The starting design is a 72-residue helical minibinder that lays its first and third helices against a strand-rich face of the target, a TseB-like domain-containing cell wall elongation regulator from Virgibacillus.

Target sequence: MYHDIQTSKTTGFSYTKNKVLHETELQEVDSISRFQGKTEYHVVRGSTKKGEDKFVFVPIDKESEKLTIIDASKMISKKNIMEQWKQQCNNCELVEIIPAMVKDKPLWELTYKDSSGRYIFDYLSIYDGTRYEQFRLKSMFN

Starting design: QEYLISTIKRYMRKILRYISEGDLKEAIKVLFEFVEFFKKFAKEDDEKPDREIIKFVRETIESLAKEIKSKQ

Backbone model:
Amino acid sequence: MYHDIQTSKTTGFSYTKNKVLHETELQEVDSISRFQGKTEYHVVRGSTKKGEDKFVFVPIDKESEKLTIIDASKMISKKNIMEQWKQQCNNCELVEIIPAMVKDKPLWELTYKDSSGRYIFDYLSIYDGTRYEQFRLKSMFN
Amino acid sequence: QEYLISTIKRYMRKILRYISEGDLKEAIKVLFEFVEFFKKFAKEDDEKPDREIIKFVRETIESLAKEIKSKQ
């Protein structure tokens, strides 16, 4: 039973890999990750024959939606997002920085715990790191 | 371990989105789904969650419920 569940999740990545190789200019797929908000996406990182790095967002539960393809050279890097965050957040604990998609906007999702123990979701433009939206889960010590 | 944490994060993300959109009925529905997921996971005992993970999930559920109440 559990083996079937785990296989199903990795099989979905095989389908996504084939789709991207057939429908985009990617020649190689370096990695696939999952982002699931209200809509599930597979996020594919790969390169073209000319060595251009791309990110491709593949909607999983919206078969009719187009793929979103982004040149990695036009993105703010994960490193720069982290450096920007370190300058703004004292005594904070970084949890994760991952590619995200909200209302057809490609973003970085930055999750961290602030100094008061709140769990924060920052959604930052994937291109320049400006804030699109922020969720703050209130402190348990009110 | 990684599966549990990523699943918790997915529930948090979805509930917070519904709260932000003012769709409190859906936020509550997904919160109950999260509670049921954790009960089921803890019951299927090849590895019981650590005490610290149980504490984190409980605090997360309480915080999400509080966020929903603050918007009612």

In helix 1, the binder's Lys9, Arg13 and Arg17 form salt bridges with target glutamates, while its Met12 and Leu16 rest on the target's Tyr119, Phe121, Phe135 and Leu137. Helix 3 runs alongside the target's C-terminal stretch. Nothing here was measured: all structures and effects on binding are model predictions. Each candidate mutates the binder and is compared with the working design, the best so far.

Problem: What do Lys9Arg, Arg10His and Arg17Lys do together in helix 1?

Solution: The predicted effect is strongly negative. The candidate has no reliable placement, so its contacts cannot be read. The original residues reached the target's Glu96, Glu109, Gln36 and Glu133, and conserving charge at binder positions 9 and 17 is apparently not enough in this combination.

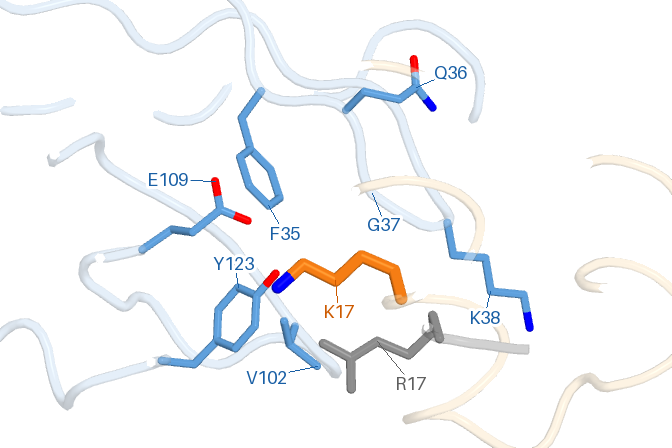
Arg17Lys near the target's Lys38, Val102 and Tyr123, with the old side chain gray, the new one orange and target residues blue. The close-ups each come from a single predicted structure, whose polar contacts are dashed; the discussion ignores those that don't recur across predictions.

Problem: How does a candidate with Glu44Val, Glu59Met and Lys66Tyr fare?

Solution: It comes out level in the prediction and is not kept. Binder loop position 44 stays off the target. In helix 3, position 59 moves from the target's Met140 to Phe141, and position 66 from Asn142 to Met140. These new contacts may be offset by small losses in helix 1.

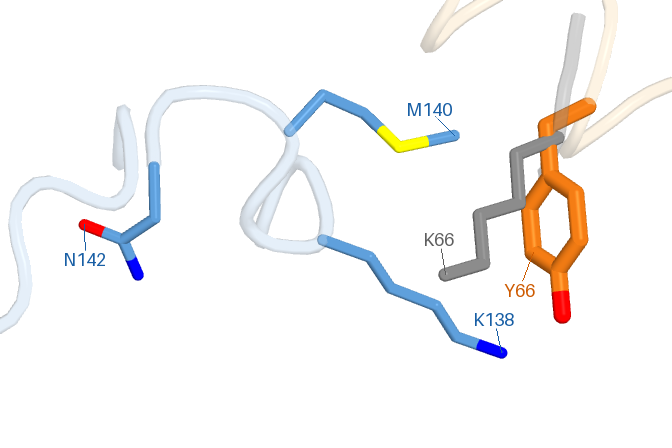
Lys66Tyr beside the target's Lys138, Met140 and Asn142.

Problem: What follows from Tyr3Glu, Ser6Glu and Glu59Asn?

Solution: The combination is computed to be strongly favorable and becomes the working design. The binder's Asn59 adds a hydrogen bond to the backbone of target Met140, and its Phe56 gains the target's Met140 and Phe141, which may seat helix 3 better. Helix 1 explains little: Glu3 only grazes the target, Glu6 sits near the like-charged target Glu96, and the binder's Lys9 loses its bridge to Glu109. No single mutation can be credited.

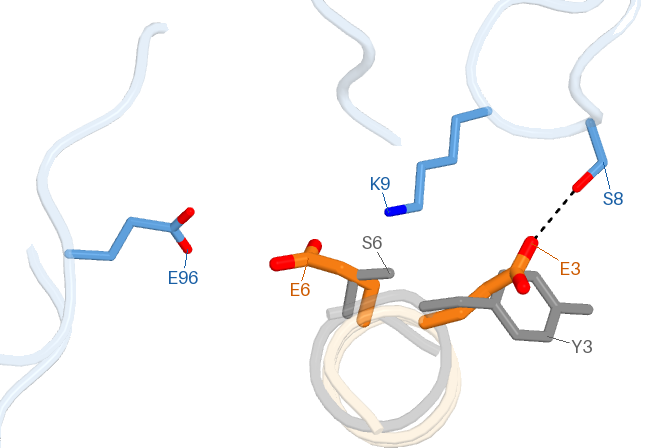
Tyr3Glu and Ser6Glu near the target's Ser8, Lys9 and Glu96.

Problem: What happens with Glu2Ile and Lys9Gln?

Solution: The candidate comes out behind in the prediction. Binder position 2 loses only a glancing contact. Gln9 hydrogen-bonds to the target's Tyr119 in place of the salt bridge to Glu96, probably a poor exchange beside an acidic residue.

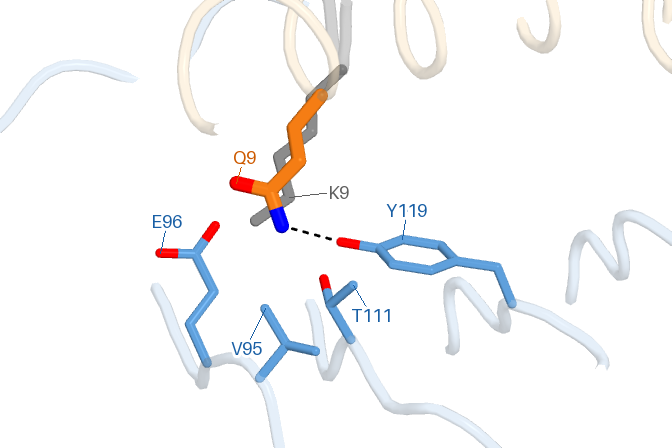
Lys9Gln among the target's Val95, Glu96, Thr111 and Tyr119.

Problem: Where do Glu3His and Lys9Tyr leave the design?

Solution: They leave it far behind in the prediction. His3 hydrogen-bonds to the target's Ser8, and Tyr9 lies against its Val95, Thr111, Tyr119 and Phe121. However, position 9 no longer pairs with target Glu96, and the binder's Leu16 and Phe56 lose Leu137 and Phe141 respectively. The ring may gain its contacts by displacing others.

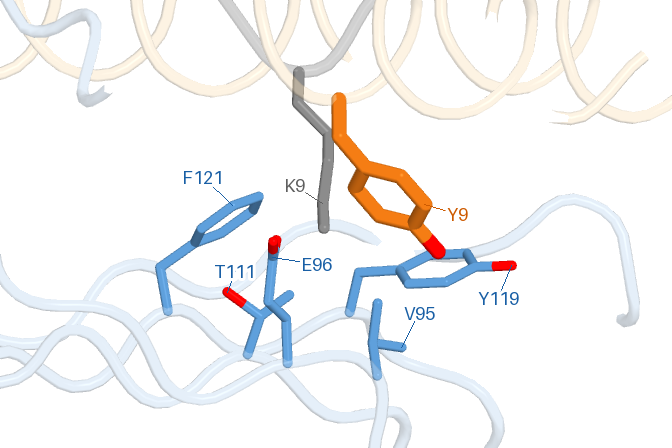
Lys9Tyr with the target's Val95, Glu96, Thr111, Tyr119 and Phe121.

Problem: What is the effect of Glu3Ser, Leu16Met and Phe56Val?

Solution: The predicted effect is large and negative. Ser3 touches the target's Ile5 and Gln6, but Met16 lacks leucine's contact with Phe121, and the small Val56 reaches only Phe141, giving up Tyr119 and Met140. Thinner coverage of this hydrophobic surface is a likely cause.

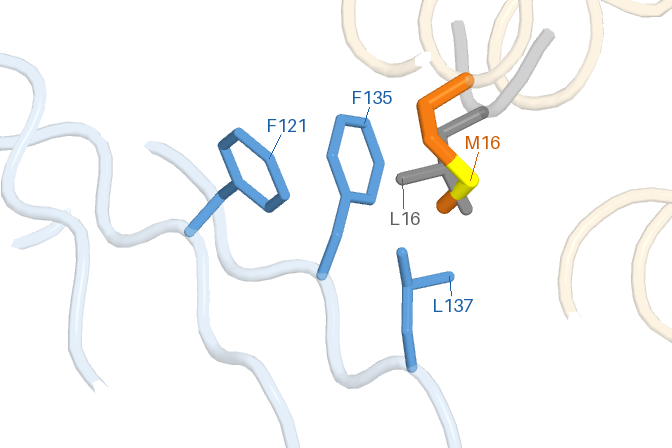
Leu16Met facing the target's Phe121, Phe135 and Leu137.

Problem: How do Arg17Ile, Ser20His and Glu21Lys affect binding?

Solution: They are computed to be highly unfavorable, and no dependable binding arrangement emerges. The mutations remove the binder's salt bridges to target Glu133 and Lys38 and enlarge the small residue against Phe135. The new lysine could also repel the target's Lys38.

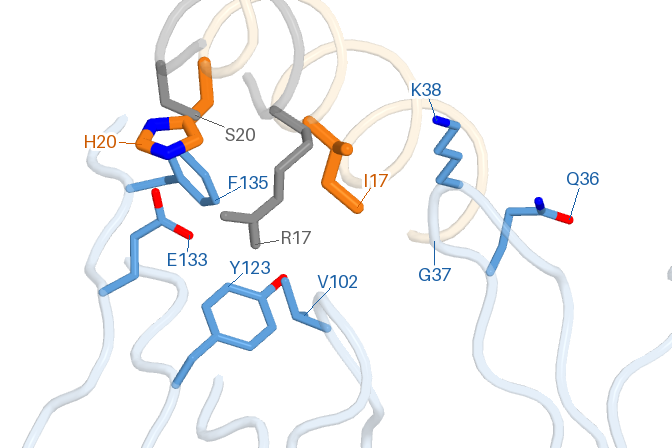
Arg17Ile and Ser20His near the target's Lys38, Val102, Glu133 and Phe135.

Problem: What comes of Arg10Asp with Ala65Gly?

Solution: This candidate comes out ahead in the prediction and becomes the working design. Asp10 keeps arginine's contact with the target's Gln36 and adds salt bridges to the target's Lys9 and Arg34. The binder's Glu6 also clears the like-charged Glu96. Position 65 makes no lasting contact before or after, so charge matching at position 10 is the likelier explanation, though it is not tested alone.

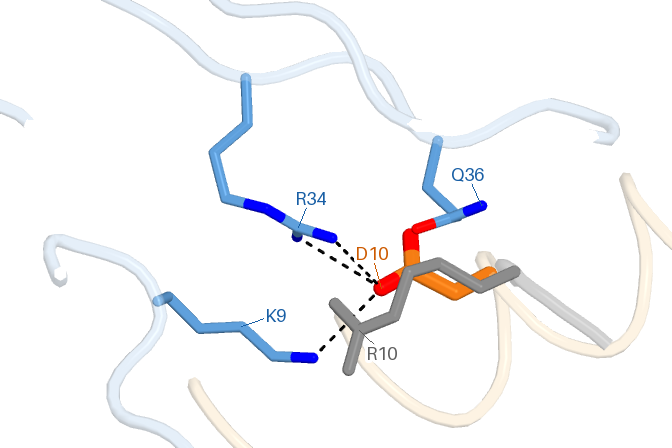
Arg10Asp beside the target's Lys9, Arg34 and Gln36.

Problem: How does the design respond to Glu6Ala, Ser20Thr and Asn59Thr?

Solution: The predicted effect is sharply negative. Thr20 still meets the target's Phe135, but Ala6 loses glutamate's contact with the target's Lys9. Thr59 merely brushes the target's Lys138 and Ser139, perhaps being too short to make asparagine's hydrogen bond to the Met140 backbone.

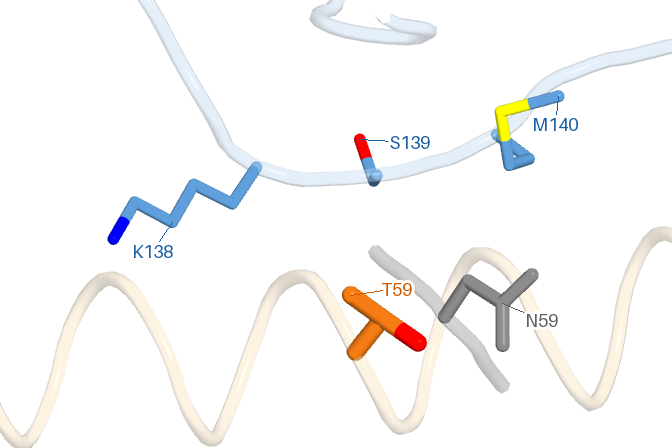
Asn59Thr along the target's Lys138, Ser139 and Met140.

Problem: What do Arg17Leu and Ser63Glu change?

Solution: The pair is computed to be unfavorable. Leu17 retains arginine's contacts with the target's Lys38, Val102 and Phe135 but cannot form its salt bridge to Glu133. Glu63 lies against the target's Lys138 and Met140, losing serine's backbone hydrogen bond and its contact with Leu137. Either polar loss could matter.

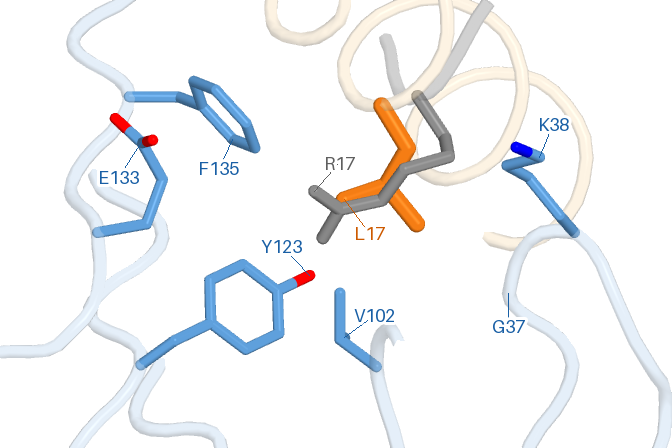
Arg17Leu among the target's Lys38, Val102, Glu133 and Phe135.

Problem: What results from Arg13Lys, Thr60Arg and Glu67Leu?

Solution: The candidate falls far behind in the prediction. Lys13 preserves the salt bridge to target Glu109 but loses Phe35. Arg60 only skims the target and Leu67 leaves it, while the binder's Asn59 and Ser63 lose their hydrogen bonds to the target backbone. The bulky Arg60 may be disturbing how helix 3 sits.

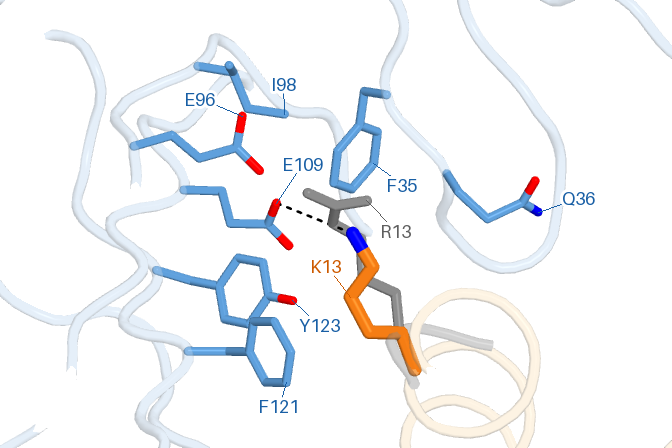
Arg13Lys with the target's Phe35, Glu109 and Phe121.

Problem: How do Glu3Tyr and Met12Phe fare together?

Solution: They are computed to be very unfavorable. Tyr3 leans on the target's Lys9, but Phe12 hardly reaches Phe121, whereas methionine nestled against both Tyr119 and Phe121. A flexible chain may fit these target rings better than another rigid ring does.

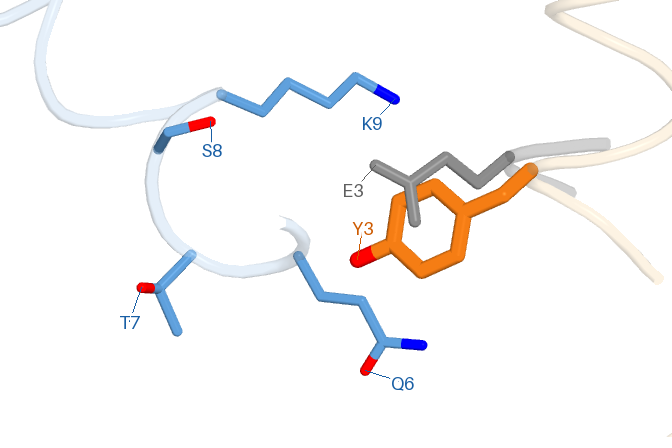
Glu3Tyr near the target's Gln6, Thr7, Ser8 and Lys9.

Problem: What is the outcome of Glu21Asp and Lys40Ala?

Solution: The predicted effect is neutral, and the working design stands. Asp21 keeps the salt bridge to the target's Lys38 and adds another to Lys103, while position 40 in helix 2 remains off the interface. Either acid seems to serve, and the extra bridge brings no evident gain.

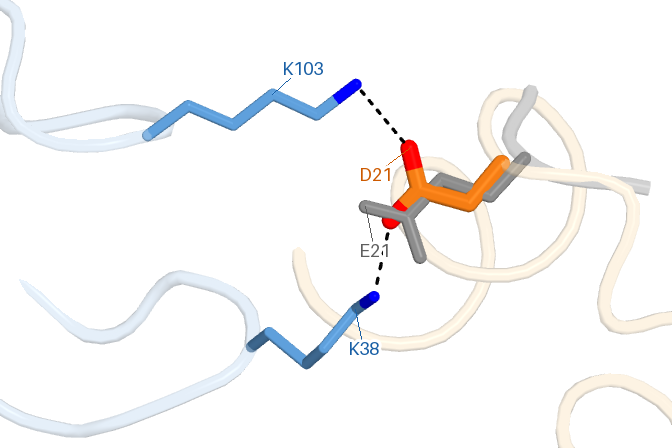
Glu21Asp with the target's Lys38 and Lys103.

Problem: What happens with Asp10Asn, Tyr18Ile and Phe56Leu?

Solution: The predicted effect is negative. Neutral Asn10 still touches the target's Gln36 but forfeits the salt bridges to the target's Lys9 and Arg34. Ile18 loses target Lys38, and Leu56, like valine earlier, retains only Phe141. Each mutation gives something up, so the blame cannot be apportioned.

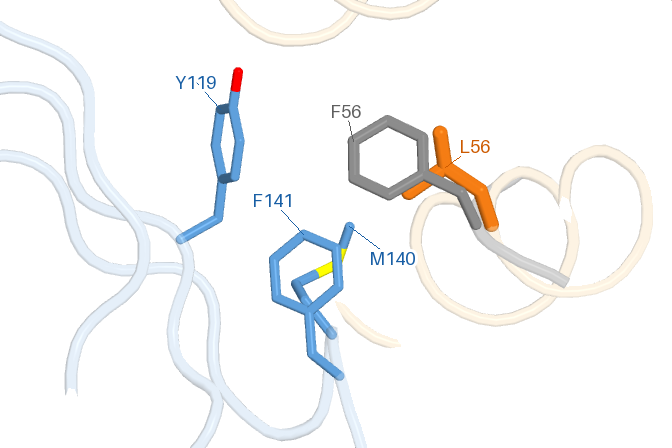
Phe56Leu near the target's Tyr119, Met140 and Phe141.

Problem: Where do Glu3Asp, Leu16Pro and Arg17Gln lead?

Solution: The candidate comes out far behind in the prediction, with its position on the target uncertain. Glu3 was peripheral, but proline probably disrupts helix 1 where Leu16 covered the target's Phe121, Phe135 and Leu137. Glutamine also lacks the charge that paired with target Glu133.

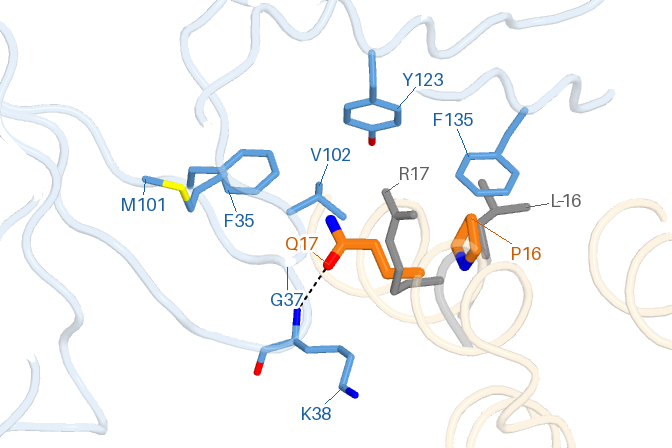
Leu16Pro and Arg17Gln near the target's Lys38, Val102, Tyr123 and Phe135.

Problem: What do Lys9Asn and Asp10Glu do?

Solution: Together they are computed to be unfavorable. Glu10 keeps aspartate's salt bridges, whereas Asn9 replaces the bridge to target Glu96 and the hydrogen bond to Thr111 with hydrogen bonds to Glu96 and Tyr119. The binder's Arg13 and Leu16 also lose some packing. Position 9 is the likelier source of the decline.

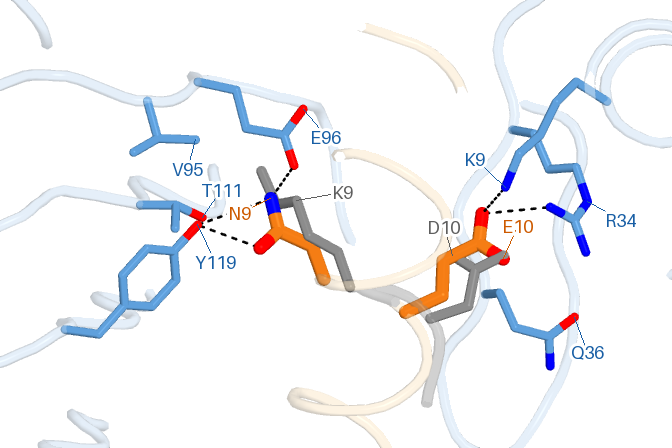
Lys9Asn and Asp10Glu with the target's Lys9, Arg34, Glu96 and Tyr119.

Problem: How does a candidate carrying Asp10Ser and Ser63Leu compare?

Solution: Its predicted effect is strongly negative. Ser10 cannot form salt bridges with the target's Lys9 and Arg34. Leu63 spreads over the target's Leu137, Lys138 and Met140 but sacrifices the backbone hydrogen bond, and the neighboring binder Leu64 loses Leu137, possibly through crowding.

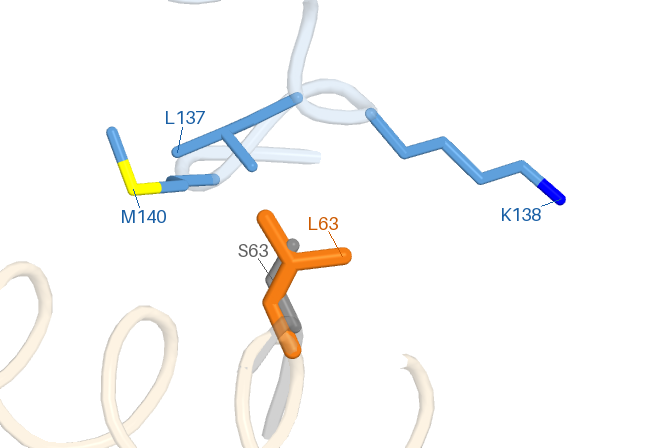
Ser63Leu against the target's Leu137, Lys138 and Met140.

Problem: What follows from Arg13Met and Arg17Lys?

Solution: The pair is computed to be highly unfavorable, and the binder finds no settled position. Methionine cannot pair with the target's Glu109, and the shorter lysine may not reproduce arginine's hold on Glu133 and Phe135.

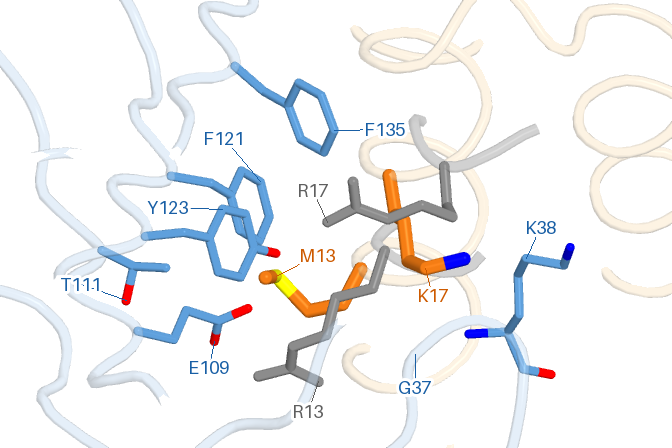
Arg13Met and Arg17Lys laid onto the working design's pose, near the target's Lys38, Glu109, Phe121 and Phe135.

The best design overall carries Tyr3Glu, Ser6Glu, Arg10Asp, Glu59Asn and Ala65Gly. It comes out far ahead of the start in the prediction, with a confidently modelled interface.

Final design: QEELIETIKDYMRKILRYISEGDLKEAIKVLFEFVEFFKKFAKEDDEKPDREIIKFVRNTIESLGKEIKSKQ

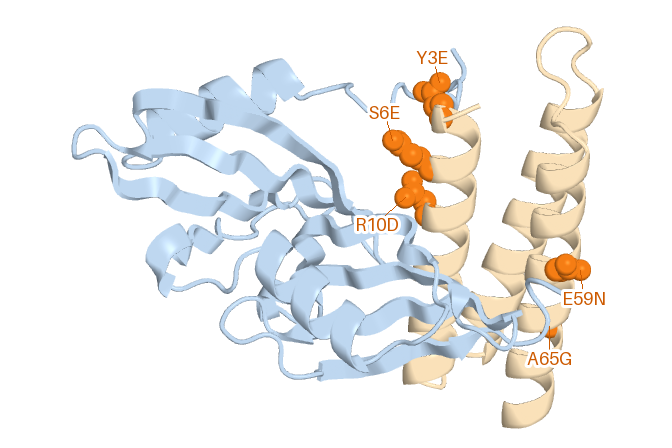
The whole final complex, with the target pale blue, the binder pale orange and side chains that differ from the start as orange spheres.

For this target, the predictions favor a first helix that matches charges around a hydrophobic center, although the evidence comes from combined mutations. The binder's Lys9, Arg13 and Arg17 meet the target's Glu96, Glu109 and Glu133, with the arginines also lying against nonpolar surface. An acid at binder position 10 suits the target's Lys9 and Arg34, and another at 21 suits Lys38. The binder's Met12 and Leu16 cover the patch formed by Tyr119, Phe121, Phe135 and Leu137.

In helix 3, the predictions favor the broad ring of Phe56 against the target's Tyr119, Met140 and Phe141, with the compact, polar Asn59 and Ser63 hydrogen-bonding to the target backbone. They weigh against replacing the basic residues at binder positions 9, 13 and 17, even with the same charge, and against neutralizing position 10, shrinking 56, adding bulk at 12, 60 or 63, or placing proline in helix 1.